# Mutating a minibinder against 6-hydroxypseudooxynicotine dehydrogenase subunit beta

Target sequence: MGNDQHHSATTLRVNGKPHTLTVDHRRVLLDLLREDLGLTGAKKGCDHGQCGACTVLVDGRRVNSCLLFAVALDGCEVTTVEGLSGDGEEPHPLQRAFLERDAFQCGYCTPGQICSAVGVLAEAAAGHPSHVTAPGAPSGEPVPLDRDEIRERLSGNLCRCGAYPRIAEAVEDVIP

Starting binder sequence: QFKNKFSKVSEEELVEASKELGVSDEDIEFAIKQAKIYAKYSGFSYKFLLFNLLMKAFYELNKDGAYKFYSKFN

This is the structural model for those sequences.
Amino acid sequence: MGNDQHHSATTLRVNGKPHTLTVDHRRVLLDLLREDLGLTGAKKGCDHGQCGACTVLVDGRRVNSCLLFAVALDGCEVTTVEGLSGDGEEPHPLQRAFLERDAFQCGYCTPGQICSAVGVLAEAAAGHPSHVTAPGAPSGEPVPLDRDEIRERLSGNLCRCGAYPRIAEAVEDVIP
Amino acid sequence: QFKNKFSKVSEEELVEASKELGVSDEDIEFAIKQAKIYAKYSGFSYKFLLFNLLMKAFYELNKDGAYKFYSKFN
Repeated sequence: MGNDQHHSATTLRVNGKPHTLTVDHRRVLLDLLREDLGLTGAKKGCDHGQCGACTVLVDGRRVNSCLLFAVALDGCEVTTVEGLSGDGEEPHPLQRAFLERDAFQCGYCTPGQICSAVGVLAEAAAGHPSHVTAPGAPSGEPVPLDRDEIRERLSGNLCRCGAYPRIAEAVEDVIP
Repeated sequence: QFKNKFSKVSEEELVEASKELGVSDEDIEFAIKQAKIYAKYSGFSYKFLLFNLLMKAFYELNKDGAYKFYSKFN
């Protein structure tokens, strides 16, 4: 039974693997990832977009997975922290940098921070401004990520353990 | 496919439907502001993000409202 009044057949590619599921229209992506697919790196925090613990990548861009309904993402690609290394055994450069800088304490926010940082690097490389980017910056040219840019862009990912300075260092380590 | 049918929906239709189903003006204004912020970073259209934020407004308050909101645009 693929579709009915409250459900639709939904296909997502998650960490490179296609999944077709019959999905309740009210199923948020976070719950699908954690409960239906067993991908528990993304954490449920505030559940309405303010803490960032649920951050994943959809079509390469960071999103709060607690805000997106899975049926509306049919045909999209989702990457969680578990899938950042792709097929290989080598961690993503940001995963390595987080480990090398000890950029976590309790680890609850870490999966969201890493996914958010991946998105931040892509956004800056594509020239997307933040609140602290100079207003006249040319669109389409990379935004240099200094400490202020990193702090601003990651401000939506709360860390109650006080690991922010090391998180910023880890992000700086992977900037060319 | 949701994306094909949704492409024909206007922002005004989204806002009107959410009002009809009981979302407050304050929650709608918040959803609009948040959707604009996310549209700068996510690569999703403003309208799509607004849809998701308005759906979320029903998630905590009105299960039937969420189904009705989705069905208007599917």

The target came from the beta subunit of the 6-hydroxypseudooxynicotine dehydrogenase complex of Actinomycetes, and the binder was a 74-residue minibinder. The site on the target combined a strand, R61 to N64, with the largely helical stretch from C66 to L73, along with loops bearing R26, D47 to Q50, and H131.

All structures and effects here were computed, and none was confirmed by experiment. Each candidate was made by mutating the best binder so far, the parent, and was compared with it. The first parent was the starting design, which could not be placed on the target with confidence.

## 1. A66P and Y67F

Together, A66P and Y67F were predicted to be deleterious. Neither parent nor candidate had a reliable pose, so contacts offered no explanation. Both positions lay in the binder's fifth helix, which proline could have disturbed, but the two effects could not be separated.

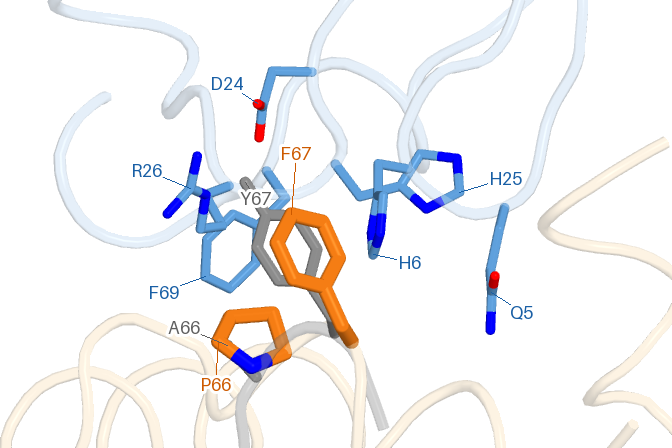
A66P and Y67F near target D24, H25, R26 and F69, with old side chains in gray, new ones in orange and target residues in blue. Dashes in these pictures mark polar contacts in a single prediction; the text counts only contacts that most of the models share.

## 2. K40L and A66S

With K40L and A66S, predicted binding was reduced. The pair removed a charge from the binder's third helix and added a hydroxyl to its fifth. The placement remained uncertain, leaving the loss unexplained.

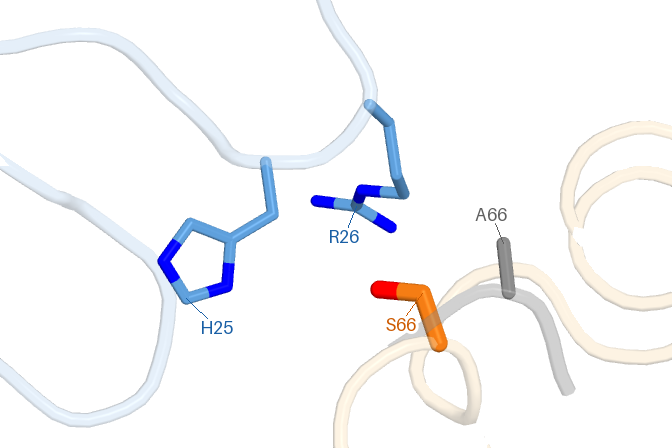
A66S with target H25 and R26.

## 3. F44I

The F44I candidate was expected to be a weaker binder. An aromatic ring in a binder loop became a smaller, branched side chain. Again there was no dependable pose, although the result hinted that size or shape mattered here beyond hydrophobicity alone.

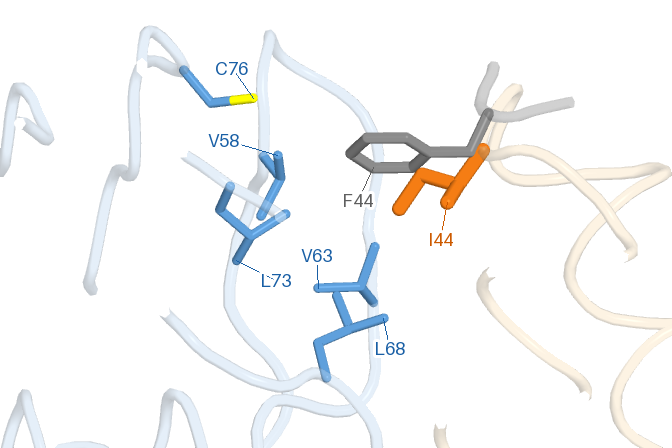
F44I with target V58, V63, L68, L73 and C76.

## 4. K40F and K56H

Predicted binding was essentially unchanged by K40F and K56H. Unlike the parent, this candidate had describable contacts. Binder F40 lay against target P129, S130 and H131, while H56, in the fourth helix, hydrogen-bonded to the backbone of target D47 and rested on target L67 and F69. These brought no clear advantage, and the starting design remained the parent.

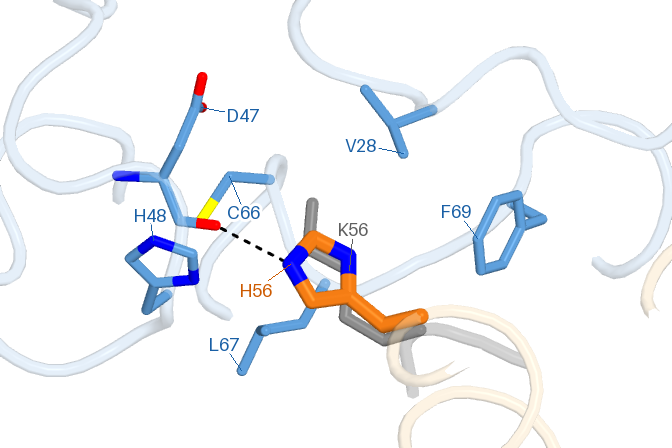
K56H with target D47, H48, C66, L67 and F69.

## 5. Y67K

On its own, Y67K was predicted to be deleterious. It replaced an aromatic side chain in the fifth helix with a flexible cation. With neither design reliably placed, no particular contact could be blamed.

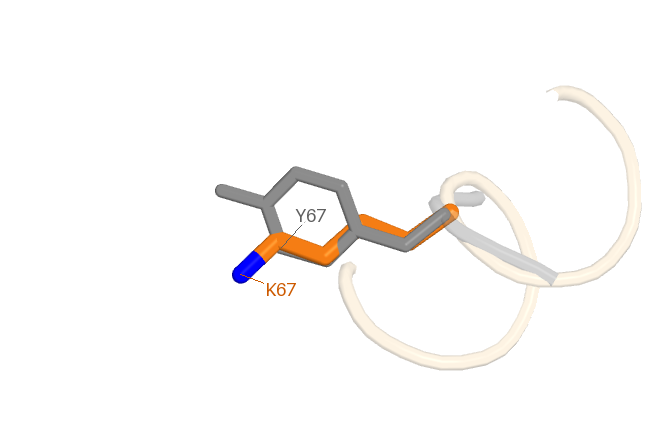
Y67K, with the old binder laid onto the new pose and no target residue near enough to draw.

## 6. F48M and L49V

Combining F48M with L49V reduced predicted binding. The fourth helix lost an aromatic ring and gained a valine, which generally suits helices less well than leucine. Either could have mattered, and the pose was too uncertain to tell.

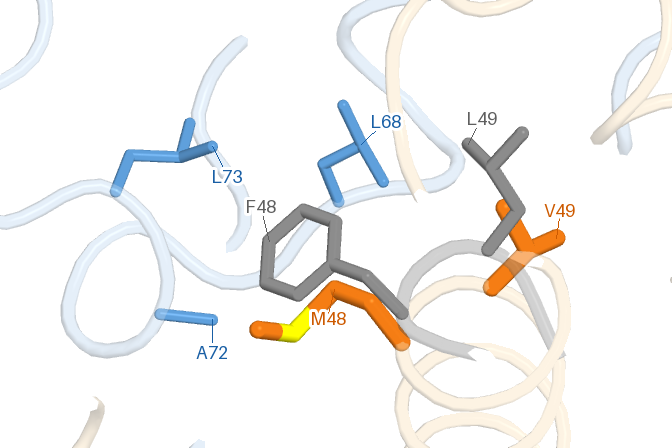
F48M and L49V with target L68, A72 and L73.

## 7. K33S

K33S was predicted to be beneficial, and this candidate became the parent. The serine, in the third helix, made no persistent contact with the target, so the contacts did not explain the gain. An indirect effect on the binder's shape or charge was possible. This parent had a pose definite enough for old and new contacts to be compared.

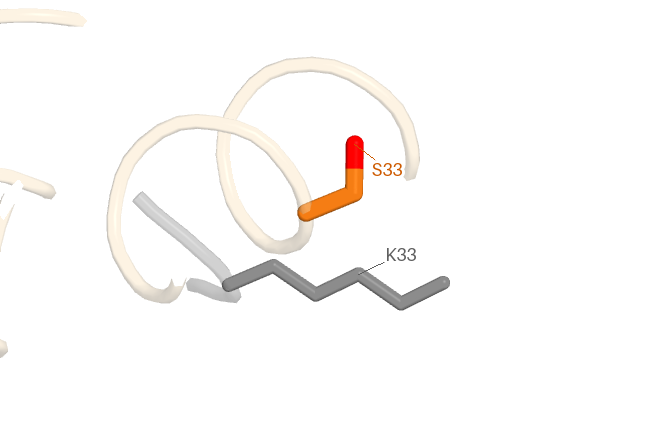
K33S, with no target residue close enough to be shown.

## 8. Y38F

The effect of Y38F was predicted to be neutral. In the third helix, binder Y38 had packed against target G49 and L67 and hydrogen-bonded to the G49 backbone. Phenylalanine kept the packing without that bond, and binder Y41 gained a hydrogen bond to target S155. The hydroxyl at position 38 therefore seemed dispensable. The parent was retained.

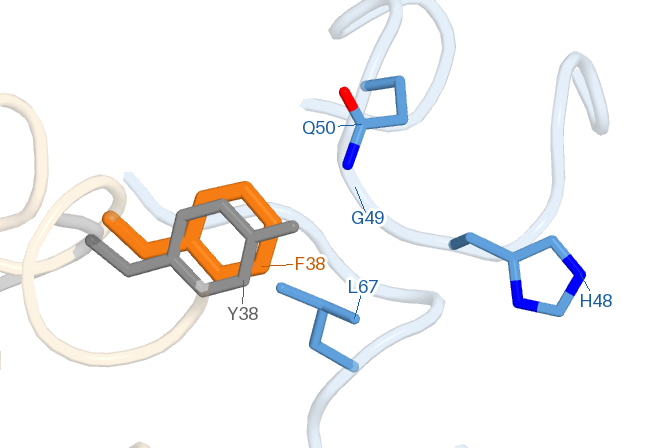
Y38F with target H48, G49, Q50 and L67.

## 9. F2A and K3R

F2A with K3R left predicted binding about the same. In the first helix, binder F2 had rested on target A72, which alanine only grazed. Binder K3 had scarcely reached target C76, whereas arginine formed a salt bridge with target D59 and a hydrogen bond to the target V58 backbone, though it also approached the like charge of target R61. Elsewhere, binder Y59 and Y67 lost contacts with target R26. Gains and losses may have cancelled, and the pair was not kept.

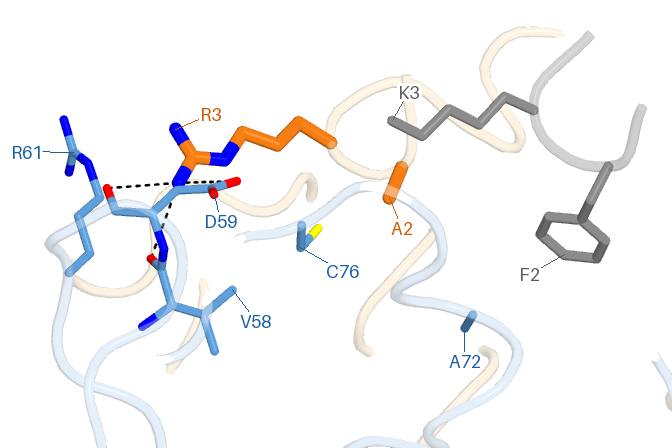
F2A and K3R with target V58, D59, R61, A72 and C76, the old binder laid onto the new pose.

## 10. Y38F and S42N

With Y38F and S42N, predicted binding was greatly improved, and both mutations were carried forward. Binder F38 again packed on target G49 and L67. In the loop after the third helix, binder S42 had only brushed target R61 to V63. Asparagine settled against target V63 and hydrogen-bonded to both the backbone and side chain of target N64.

Because Y38F alone had been neutral in the same parent, S42N was the likely source of the gain, alone or in concert with it. Its longer amide, both donor and acceptor, appeared well matched to the target strand. Elsewhere, binder Y41 engaged target S155 and G156, while binder K56 traded its bonds to target D47 for packing on target L67.

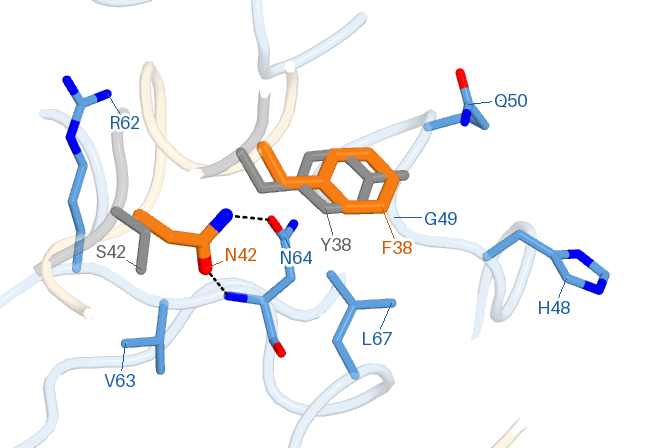
Y38F and S42N with target G49, Q50, V63, N64 and L67.

## 11. A66I

The A66I candidate was expected to be a much weaker binder. Binder A66 had packed on target R26, and isoleucine reached target H25 and F69 as well. However, binder Y59 lost its hydrogen bond to the target R26 backbone, Y67 lost its bond to target D24, and F44 left target L68. The bulkier side chain probably shifted the binder, giving up more than it added.

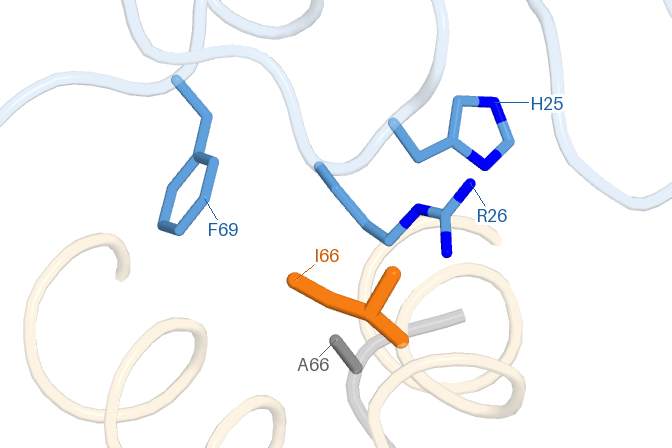
A66I with target H25, R26 and F69.

## 12. N52Q and K63P

N52Q and K63P together were predicted to be strongly deleterious. In the fourth helix, binder N52 had packed on target L68 and F69 and hydrogen-bonded to the F69 backbone. Glutamine kept the bond and the L68 contact but lost the F69 packing. Proline, in the fifth helix, only skimmed target R26, where lysine had packed.

New contacts formed along the fifth helix, but binder K56 lost its hold on target C66 and L67. A poorer amide fit, a distorted helix or both could have been responsible.

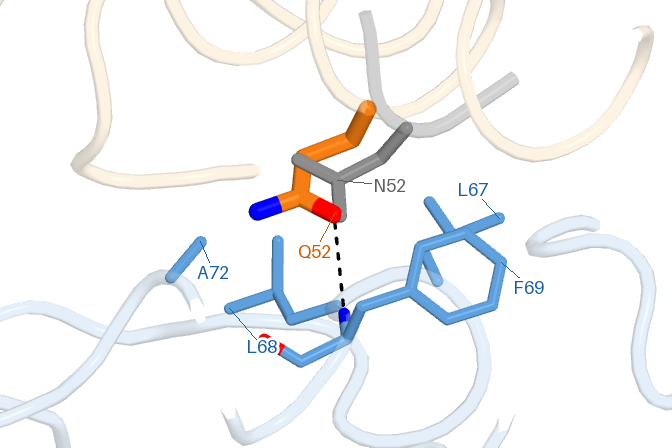
N52Q with target L67, L68, F69 and A72.

## 13. F38Y and K63D

Predicted binding fell with F38Y and K63D. Binder Y38 kept the packing on target G49 and L67 and added a hydrogen bond to the target H48 backbone. Binder D63 still packed on target R26 and now formed a salt bridge with it. The added bonds did not explain the loss. The earlier neutral exchange at position 38 cast suspicion on K63D, but that had been in a different parent.

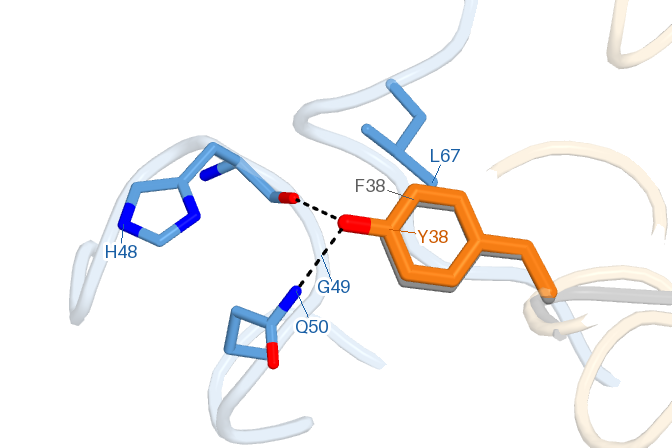
F38Y with target H48, G49, Q50 and L67.

## 14. Y59L

Y59L improved predicted binding and was carried into the parent. In the fourth helix, binder Y59 had packed on target F69 and hydrogen-bonded to the target R26 backbone. Leucine gave up the bond but packed on both residues, and binder K56 regained a hydrogen bond to the target D47 backbone. A compact hydrophobic group seemed to fit better between the phenyl ring and the arginine.

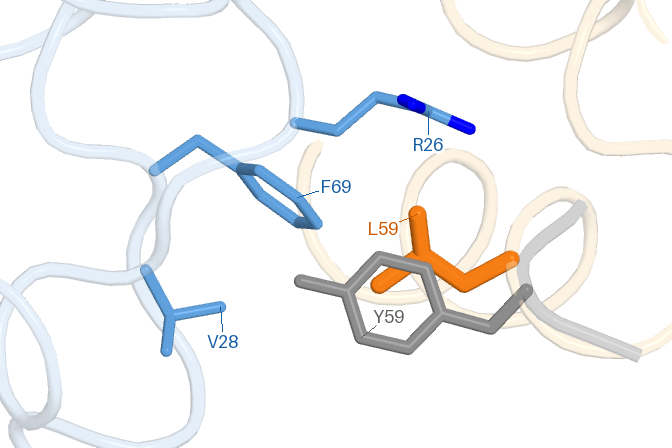
Y59L with target R26, V28 and F69.

## 15. Y41R

Y41R was predicted to be neutral and was not kept. At this position in the third helix, arginine reproduced the tyrosine's hydrogen bond to target S155 and its packing on target G156, although binder F48 lost contact with target L68. A long side chain with a polar tip apparently sufficed here.

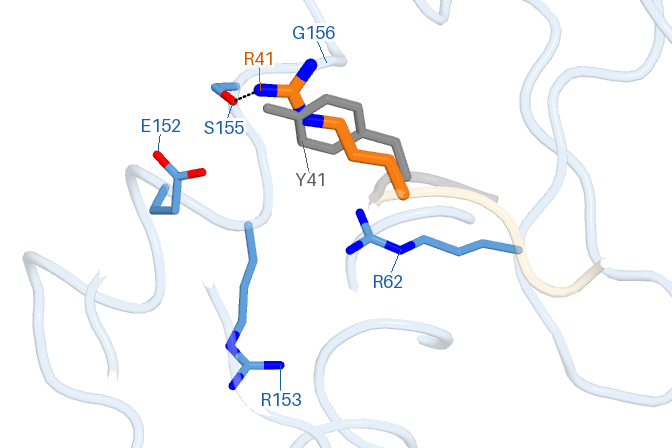
Y41R with target R62, E152, R153, S155 and G156.

## 16. N42S and K63L

Introducing N42S and K63L sharply reduced predicted binding. Binder S42 hydrogen-bonded to the target R62 backbone, but the asparagine's contacts with target V63 and N64 were gone, as was the bond from the binder G43 backbone to target R61. Binder L63 packed on target R26 as lysine had. The loop was the likelier cause, consistent with candidate 10, though K63L could have contributed.

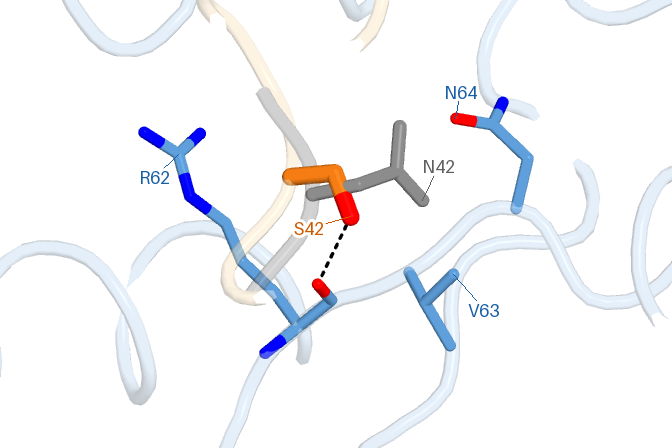
N42S with target R62, V63 and N64.

## 17. E60Y

With E60Y, the candidate was expected to bind far more weakly. Binder E60, in the fourth helix, had only glanced against target H48, and tyrosine made similarly marginal contact with target D47. Binder K56 even gained a salt bridge to target D47. These contacts did not account for so large a loss, which may have reflected a role for the glutamate in the binder's own structure or charge.

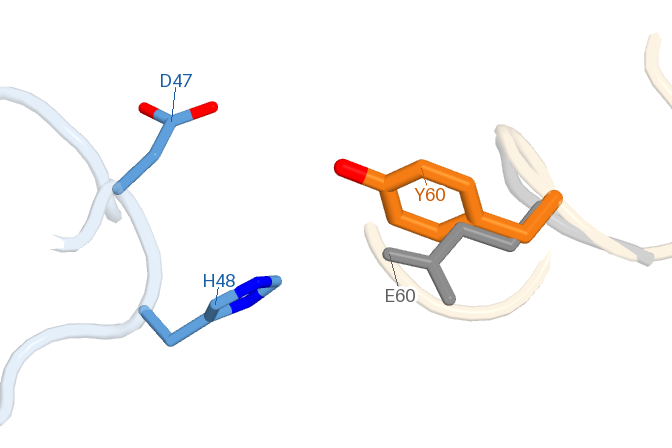
E60Y with target D47 and H48.

## The resulting design

The best design overall was candidate 14, carrying K33S, Y38F, S42N and Y59L. It was expected to be a much stronger binder than the starting design, and its interface was predicted with confidence.

Final binder sequence: QFKNKFSKVSEEELVEASKELGVSDEDIEFAISQAKIFAKYNGFSYKFLLFNLLMKAFLELNKDGAYKFYSKFN

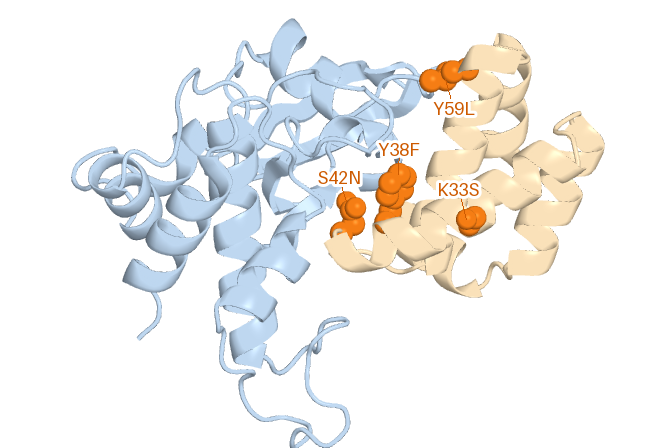
The final complex, with the target in pale blue, the binder in pale orange and side chains that differ from the start as orange spheres.

## What the predictions favored against this target

The predictions favored a polar loop against the target strand, next to hydrophobic packing. Asparagine at binder position 42 paired with target N64, while the binder G43 backbone bonded to target R61 and R62. Binder F44 and F48 covered the patch around target L68 and L73, and F44 fared better than isoleucine. Binder N52, M55, K56 and L59 gathered around target F69, with leucine preferred to tyrosine at 59.

Toward the edges, either aromatic tested served at binder position 38, against target G49 and L67, and either tyrosine or arginine at 41, against target S155. Binder K40 met target H131. The fifth helix lay along target D24 to R26, where the predictions favored a small alanine at 66 and tyrosine at 67, which hydrogen-bonded to target D24 and R26. Binder Y70 packed on target H25 and V71.

The clearest things to avoid were isoleucine at binder position 66, lysine at 67 and tyrosine at 60. Every candidate that replaced binder K63 or put proline in the fifth helix also fared worse, though always with a second mutation present. Extra contacts did not guarantee better predicted binding, and positions with little or no target contact still mattered, with serine favored at 33 and glutamate at 60.